# Editing a minibinder against a GYD domain-containing protein

The target is a GYD domain-containing protein from Alphaproteobacteria.

Target sequence: MIVRFRYGSTNLNRLFELEDNIEAAIKAAHAGEFDGDEIATDGSDGFLYMFGPSADRLFEVVIPVLKTVDFMRGAEVTRKYGPMGKEVQETTTVLPDK

Starting minibinder: GEKELIKETKKFIKKFVKKKAKESPEEISYEEFRLEVASALLKSFGIKDSKEKRKVKHILYNIFYAYFPELRSEPSFTYSNVLKLAKKI

Predicted structure:
Amino acid sequence: MIVRFRYGSTNLNRLFELEDNIEAAIKAAHAGEFDGDEIATDGSDGFLYMFGPSADRLFEVVIPVLKTVDFMRGAEVTRKYGPMGKEVQETTTVLPDK
Amino acid sequence: GEKELIKETKKFIKKFVKKKAKESPEEISYEEFRLEVASALLKSFGIKDSKEKRKVKHILYNIFYAYFPELRSEPSFTYSNVLKLAKKI
């Protein structure tokens, strides 16, 4: 699962706190693993990477955590259905702006 | 400091990719590439603390964002493809 977002800040503390919470939620639910981020230096673009045996289960676990912060408003969450490293079916859900 | 860690991480990427390009002709995904390099980097640097792992992976992946944007959009690629791009680092 891949989350694309605009962080909008150069201070990474809030991002790292969110990542800690995502990783903890995934681990507690046994839903997969959190990989990490990719973020532009100015915060204008960013990605979170994670994977698990069920894309829908990972989505159910992670979406509530994403909704706890304002910088994930309008984020694009892409679920990939199939083996990592292969061309697979995917769906994208856009988080609310509010 | 962070500048020195960035410099050492860039050196590691170049060395690792050069080695893999000789050993592994197979196609991989961007997600597999991220995991393989991160695992090897953390082992090579002897990093076991979870906070240090996150900091080092963040540095690694920011280098990927800056120098490997072409790979992120590819369904698959080889380490030989990566090696050509890694020369810019």

Every structure and binding change described here comes from computer prediction, with nothing measured at the bench.

## Helix 3 and the loop beyond it

Q: What happens with arginine 54 to lysine, tyrosine 61 to arginine and phenylalanine 64 to glycine? Arg54 forms salt bridges with the target's Glu19, Asp20 and Glu23. Tyr61 hydrogen-bonds to the target's Asp35, and Phe64 only grazes its Glu38.

A: This candidate is predicted to impair binding severely, and no reliable bound arrangement emerges. Losing Tyr61's ring or loosening the helix with glycine could contribute, but the edits cannot be separated.

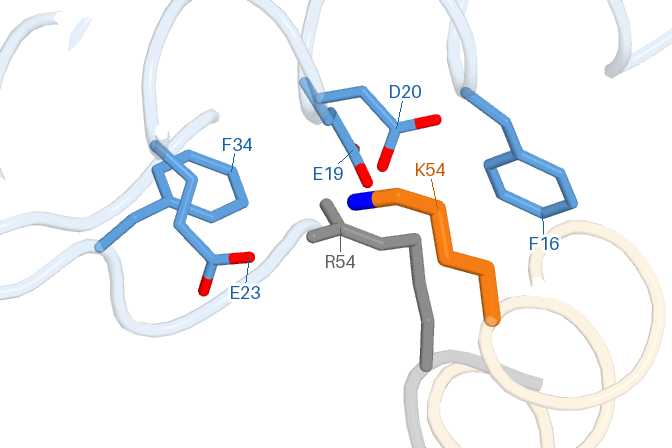
Arginine 54 to lysine near the target's Glu19, Asp20 and Glu23, with the old side chain gray, the new one orange and target residues blue. Here and below, any dashes link polar atoms that lie close in one sampled model; the text follows the consensus of the predictions, so the two can differ.

Q: What about glutamate 74 to leucine, at a loop position with no lasting target contact?

A: Predicted binding is essentially unchanged. Leucine also stays clear of the target, which probably explains the indifference. The starting design remains the best design so far.

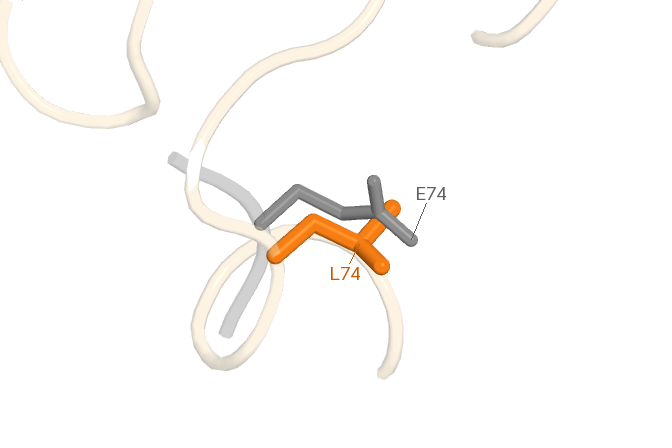
Glutamate 74 to leucine, with no target residue near enough to draw.

Q: How does lysine 57 to serine fare? Lys57 makes a salt bridge with the target's Asp35 and hydrogen-bonds to its backbone.

A: This edit alone is predicted to impair binding sharply, leaving the binder's placement uncertain. Serine is short and uncharged, so the position probably needs lysine's reach, its positive charge or both.

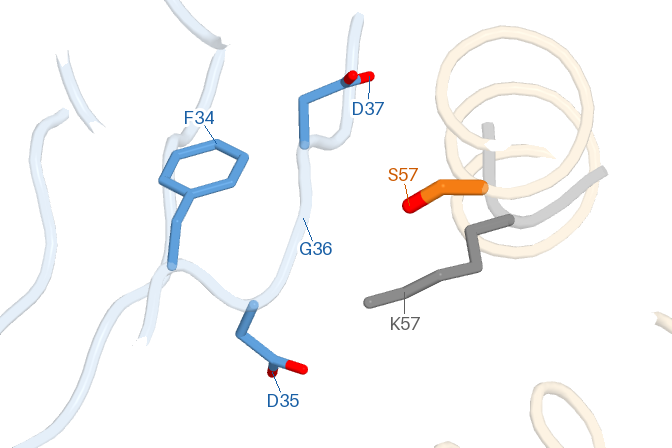
Lysine 57 to serine beside the target's Asp35 and Gly36.

## Helix 2 and its neighbors

Q: What does glutamate 31 to aspartate do? Glu31 pairs with the target's Lys80 and rests against its Met84.

A: It is predicted to improve binding, and becomes the best design so far. Aspartate keeps both contacts. Elsewhere, the binder's Arg54 gains packing on the target's Phe34, and its His58 and Asn62 gain contacts with the target's Asp37, while helix 2 loses some packing. The shorter acid may let the binder settle differently.

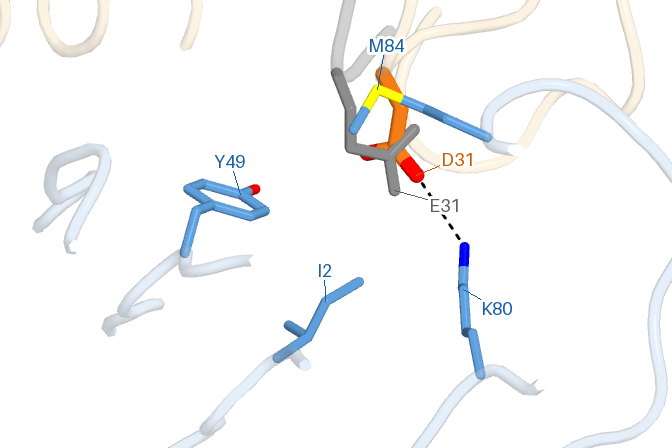
Glutamate 31 to aspartate near the target's Lys80 and Met84.

Q: What follows from serine 29 to glutamine, aspartate 31 to phenylalanine, arginine 34 to lysine and arginine 54 to lysine? Ser29 touches the target's Gly85, Asp31 its Lys80, Arg34 its Asp35 and Tyr49, and Arg54 its acidic patch around Asp20.

A: Together they are predicted to impair binding greatly. Gln29 adds contact with the target's Lys86, but Phe31 trades the salt bridge for packing on its Tyr49. Lys34 switches to the target's Glu38, and Lys54 loses the bridge to its Glu19. Keeping a positive charge evidently does not guarantee the same partners, though no single edit can be blamed.

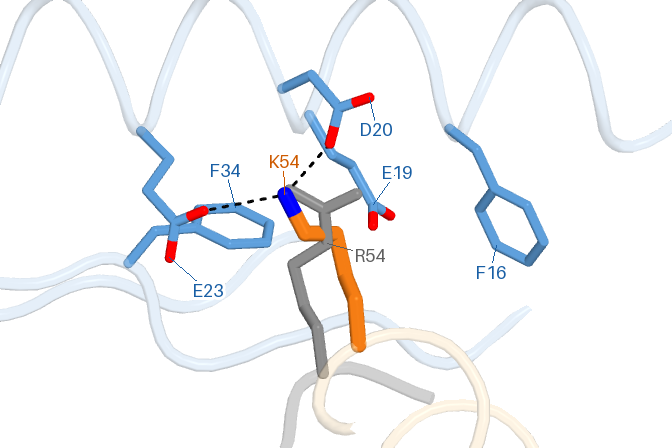
Arginine 54 to lysine among the target's Glu19, Asp20, Glu23 and Phe34.

Q: And tyrosine 30 to isoleucine, aspartate 31 to glutamate, lysine 57 to tyrosine and tyrosine 65 to leucine? Tyr30 hydrogen-bonds to the target's Glu38, Asp31 pairs with its Lys80 and Lys57 with its Asp35. Tyr65 lies across the target's Glu38, Ile39, Ala40 and Phe47.

A: The set is predicted to impair binding heavily, with no dependable complex. Removing Lys57 may be enough, given the serine result, but Tyr30's hydrogen bond and Tyr65's ring go too.

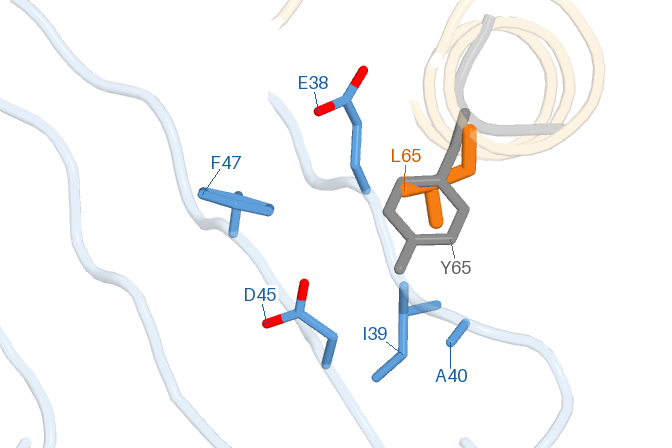
Tyrosine 65 to leucine, laid onto the earlier design's pose, near the target's Glu38, Ala40 and Phe47.

Q: What comes of aspartate 31 to asparagine, arginine 34 to valine and arginine 72 to glutamate? The old residues form salt bridges with the target's Lys80, Asp35 and Glu38, respectively.

A: These edits are predicted to impair binding badly, and the binder finds no convincing position. Each removes a charge pair, and Glu72 would probably repel the target's Glu38.

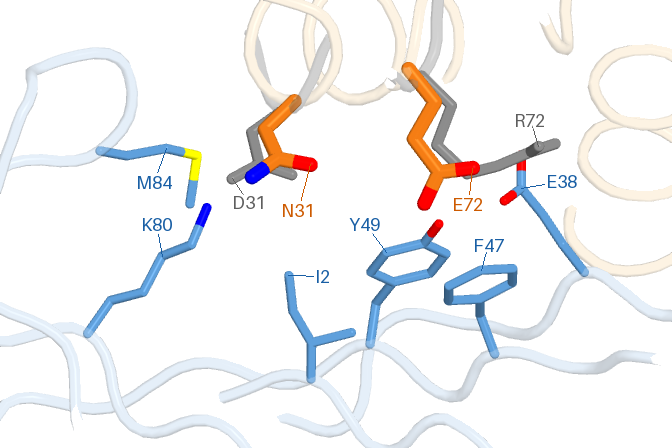
Arginine 72 to glutamate and aspartate 31 to asparagine, laid onto the earlier design's pose, near the target's Glu38 and Lys80.

## The Met84 edge and the binder's framework

Q: How do lysine 15 to glutamate, leucine 35 to isoleucine, alanine 66 to glutamate and leucine 83 to alanine work together? Only Leu35 steadily touches the target, at Met84.

A: The combination is predicted to improve binding, so all four edits join Asp31 in the best design so far. Ile35 still leans on the target's Met84, and the others stay out of contact. The binder's Ser29 gains a hydrogen bond to the backbone of the target's Gly85, and its Glu32 bridges to the target's Lys86, while a few other contacts fade. A small repositioning may be responsible, but no edit is tested alone.

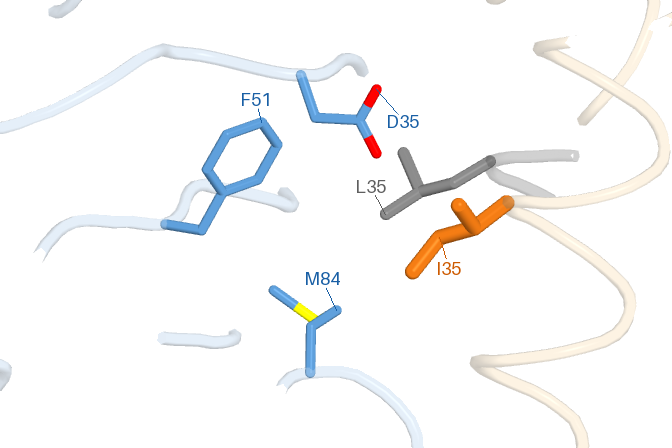
Leucine 35 to isoleucine near the target's Asp35, Phe51 and Met84.

Q: Does valine 82 to alanine matter? Val82 sits in helix 4, without steady target contact.

A: Predicted binding holds about level, and the edit is not kept. Ala82 makes no contact either. The binder's newly gained Ser29 hydrogen bond and Glu32 salt bridge disappear, suggesting that neither is essential.

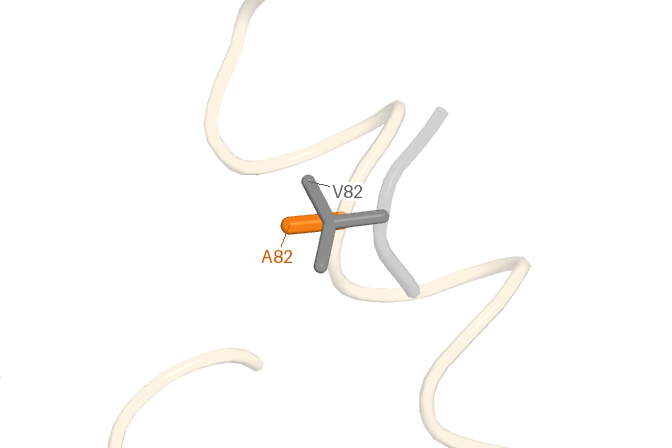
Valine 82 to alanine, with no target residue close enough to show.

## Facing the target's acidic strand and helix

Q: What is the effect of glutamate 32 to tyrosine, arginine 54 to asparagine and histidine 58 to arginine? Glu32 pairs with the target's Lys86 and Arg54 with its Glu19, Asp20 and Glu23. His58 packs against the target's Phe16 and hydrogen-bonds to its Asp37.

A: The candidate is predicted to impair binding by a wide margin. Arg58 forms salt bridges with the target's Glu19 and Asp37, but Asn54 retains only a hydrogen bond to its Glu23. Tyr32 loses the charge pair, and the binder's Tyr61 loses its bond to the target's Asp35. The new bridges apparently cannot make up for these losses.

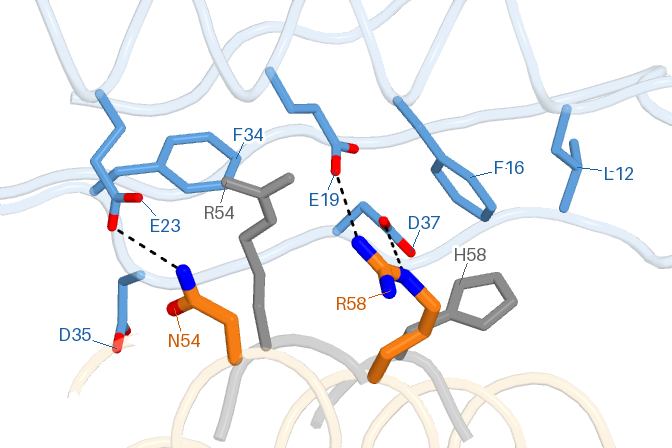
Arginine 54 to asparagine and histidine 58 to arginine near the target's Phe16, Glu19, Glu23 and Asp37.

Q: What about arginine 34 to glutamine alone? Arg34 bridges to the target's Asp35 and lies against its Tyr49.

A: It is predicted to impair binding dramatically. Glutamine keeps the packing and hydrogen-bonds to the target's Glu38 and Tyr49, but the bridge to its Asp35 is gone. Neutral hydrogen bonds seem a poor substitute. Since Lys34 also missed that aspartate, arginine's length and broad charged tip may matter.

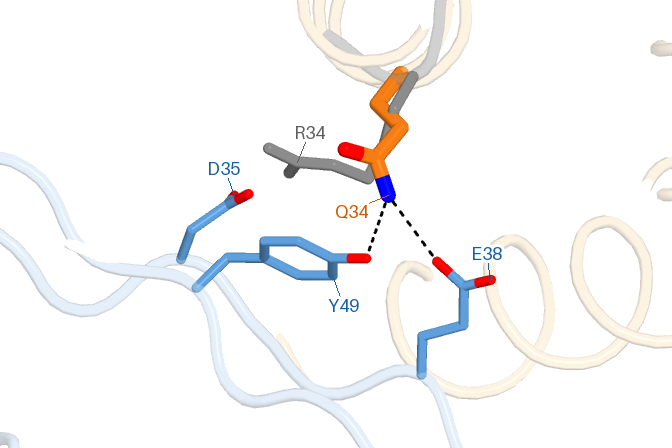
Arginine 34 to glutamine beside the target's Asp35, Glu38 and Tyr49.

Q: Where do glutamate 32 to tyrosine, arginine 34 to tyrosine, asparagine 62 to methionine and tyrosine 65 to phenylalanine lead? Glu32 and Arg34 pair with the target's Lys86 and Asp35. Asn62 hydrogen-bonds to the backbone of the target's Ile39, and Tyr65 to its Asp45.

A: They are predicted to impair binding steeply, without a trustworthy docked structure. Losing Arg34 could suffice, and neither methionine nor phenylalanine can reproduce the old side-chain hydrogen bonds.

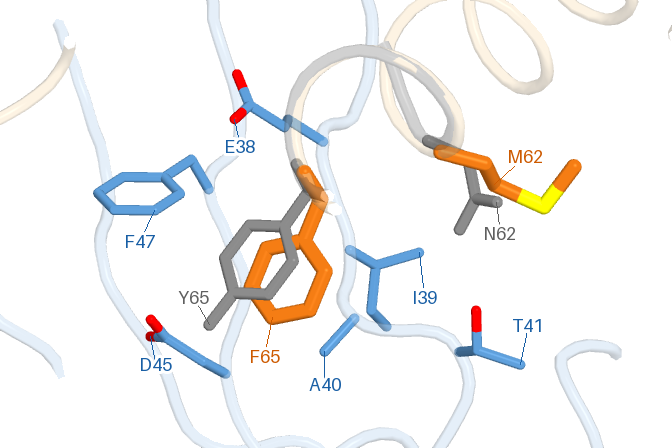
Tyrosine 65 to phenylalanine and asparagine 62 to methionine, laid onto the earlier design's pose, near the target's Ile39 and Asp45.

Q: How does tyrosine 61 to histidine compare? Tyr61 hydrogen-bonds to the target's Asp35 and covers its Gly36, Asp37, Glu38 and Tyr49.

A: The swap is predicted to impair binding strongly. Histidine keeps much of the packing but bonds to the backbone of the target's Asp37 instead. The binder's Lys57 also loses its backbone bond to the target's Asp35. The smaller ring probably cannot reach that aspartate as tyrosine's hydroxyl does.

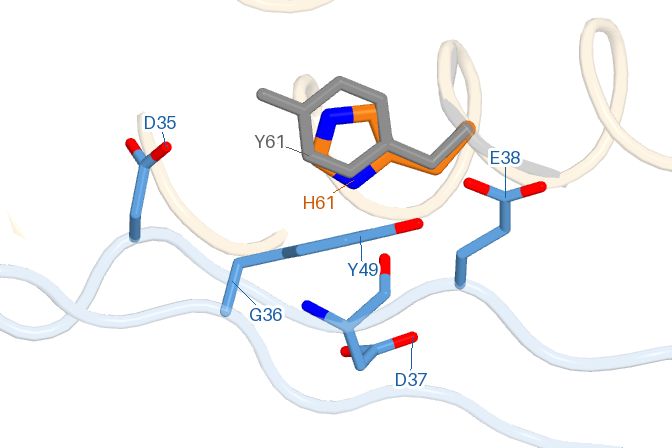
Tyrosine 61 to histidine over the target's Asp35, Asp37, Glu38 and Tyr49.

Q: What happens with tyrosine 30 to arginine, histidine 58 to lysine and phenylalanine 64 to lysine? Tyr30 bonds to the target's Glu38, which Phe64 just brushes, and His58 contacts the target's Phe16 and Asp37.

A: This trio is predicted to impair binding severely, and no clear binding mode emerges. Extra positive charge might seem to suit an acidic surface, but flexible chains probably cannot replace the fit of these rings.

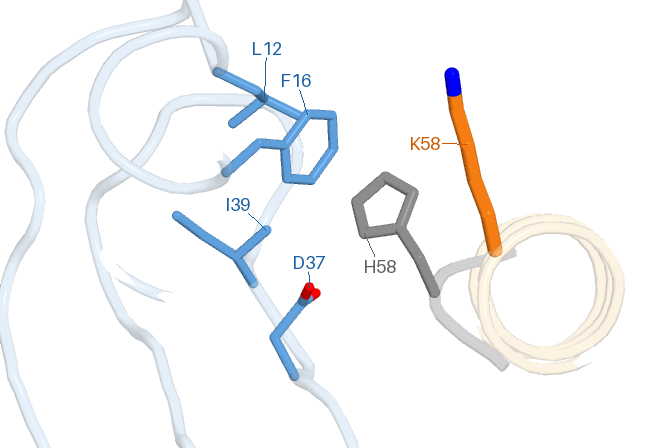
Histidine 58 to lysine near the target's Leu12, Phe16 and Asp37.

Q: And serine 29 to leucine, arginine 34 to asparagine, histidine 58 to glycine and asparagine 62 to lysine? Ser29 and Asn62 bond to the target's backbone at Gly85 and Ile39. Arg34 pairs with the target's Asp35, and His58 meets its Phe16 and Asp37.

A: The edits are predicted to impair binding greatly, leaving the complex ill-defined. Arg34's removal is again a likely contributor, and glycine both strips away the ring and tends to destabilize helices.

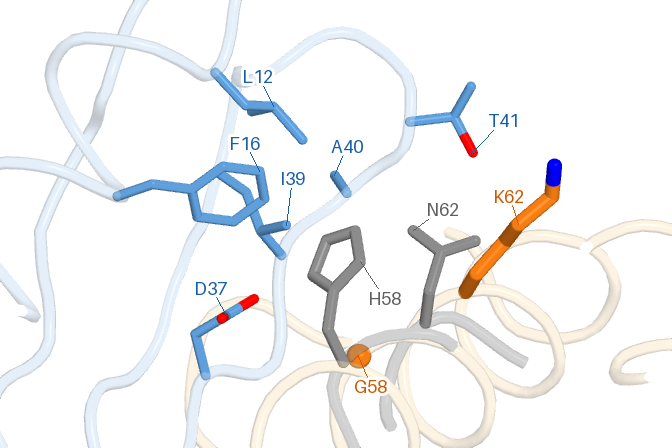
Histidine 58 to glycine and asparagine 62 to lysine, laid onto the earlier design's pose, near the target's Phe16, Asp37 and Ile39.

## Helices 1 and 3, outside the contact surface

Q: What do glutamate 2 to arginine, threonine 9 to isoleucine and proline 69 to alanine do? None of the old residues has a steady target contact.

A: They are predicted to improve binding, and all three are kept. The new residues stay off the target too, while the binder's Asp31 and Glu32 gain packing on the target's Met84 and Lys86. The contacts explain little here, though isoleucine and alanine might steady the binder's helices.

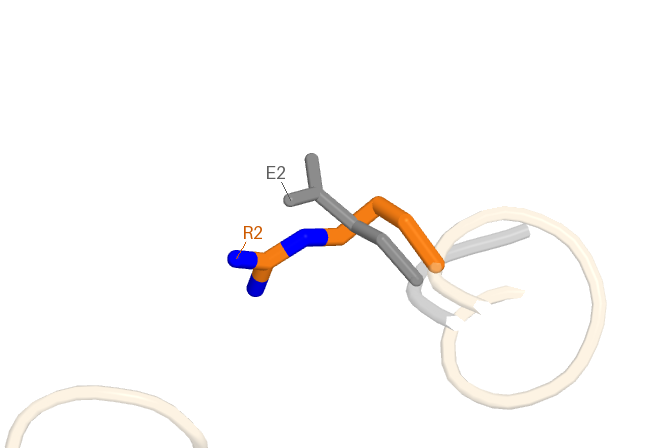
Glutamate 2 to arginine, with no target residue within drawing range.

## What this target wants

The best design overall carries Arg2, Ile9, Glu15, Asp31, Ile35, Glu66, Ala69 and Ala83. It is predicted to bind far better than the start, with a confidently modelled interface.

Final sequence: GRKELIKEIKKFIKEFVKKKAKESPEEISYDEFRIEVASALLKSFGIKDSKEKRKVKHILYNIFYEYFAELRSEPSFTYSNVAKLAKKI

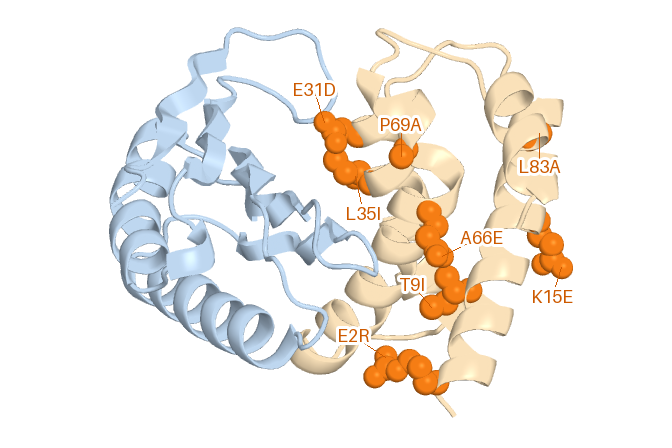
The whole final complex, with the target pale blue, the binder pale orange and side chains that differ from the start as orange spheres.

The predictions most clearly favor keeping the binder's Arg34, Lys57 and Tyr61, which converge on the target's Asp35. That site appears to need long, positive side chains and a ring bearing a hydroxyl. Replacing any one alone carries a large predicted cost.

The surrounding evidence comes from combined edits and is less certain. It favors the binder's Arg54 against the target's Glu19, Asp20 and Glu23, and His58 against its Phe16 and Asp37. It also favors Tyr30 and Arg72 at the target's Glu38, Asn62 at its Ile39 backbone, and Tyr65 at its Asp45.

Beside the target's Met84, the predictions favor a short acid at binder position 31 and accept a branched hydrophobic residue at 35. Asp31's bridge to the target's Lys80 is absent from the final model, so its value may lie in fit.

The predictions argue against shortening or neutralizing the binder's basic contacts, or swapping its interface rings for flexible chains. The gains they favor come from conservative edits at the edge and changes outside the contact surface, with the central side chains left intact.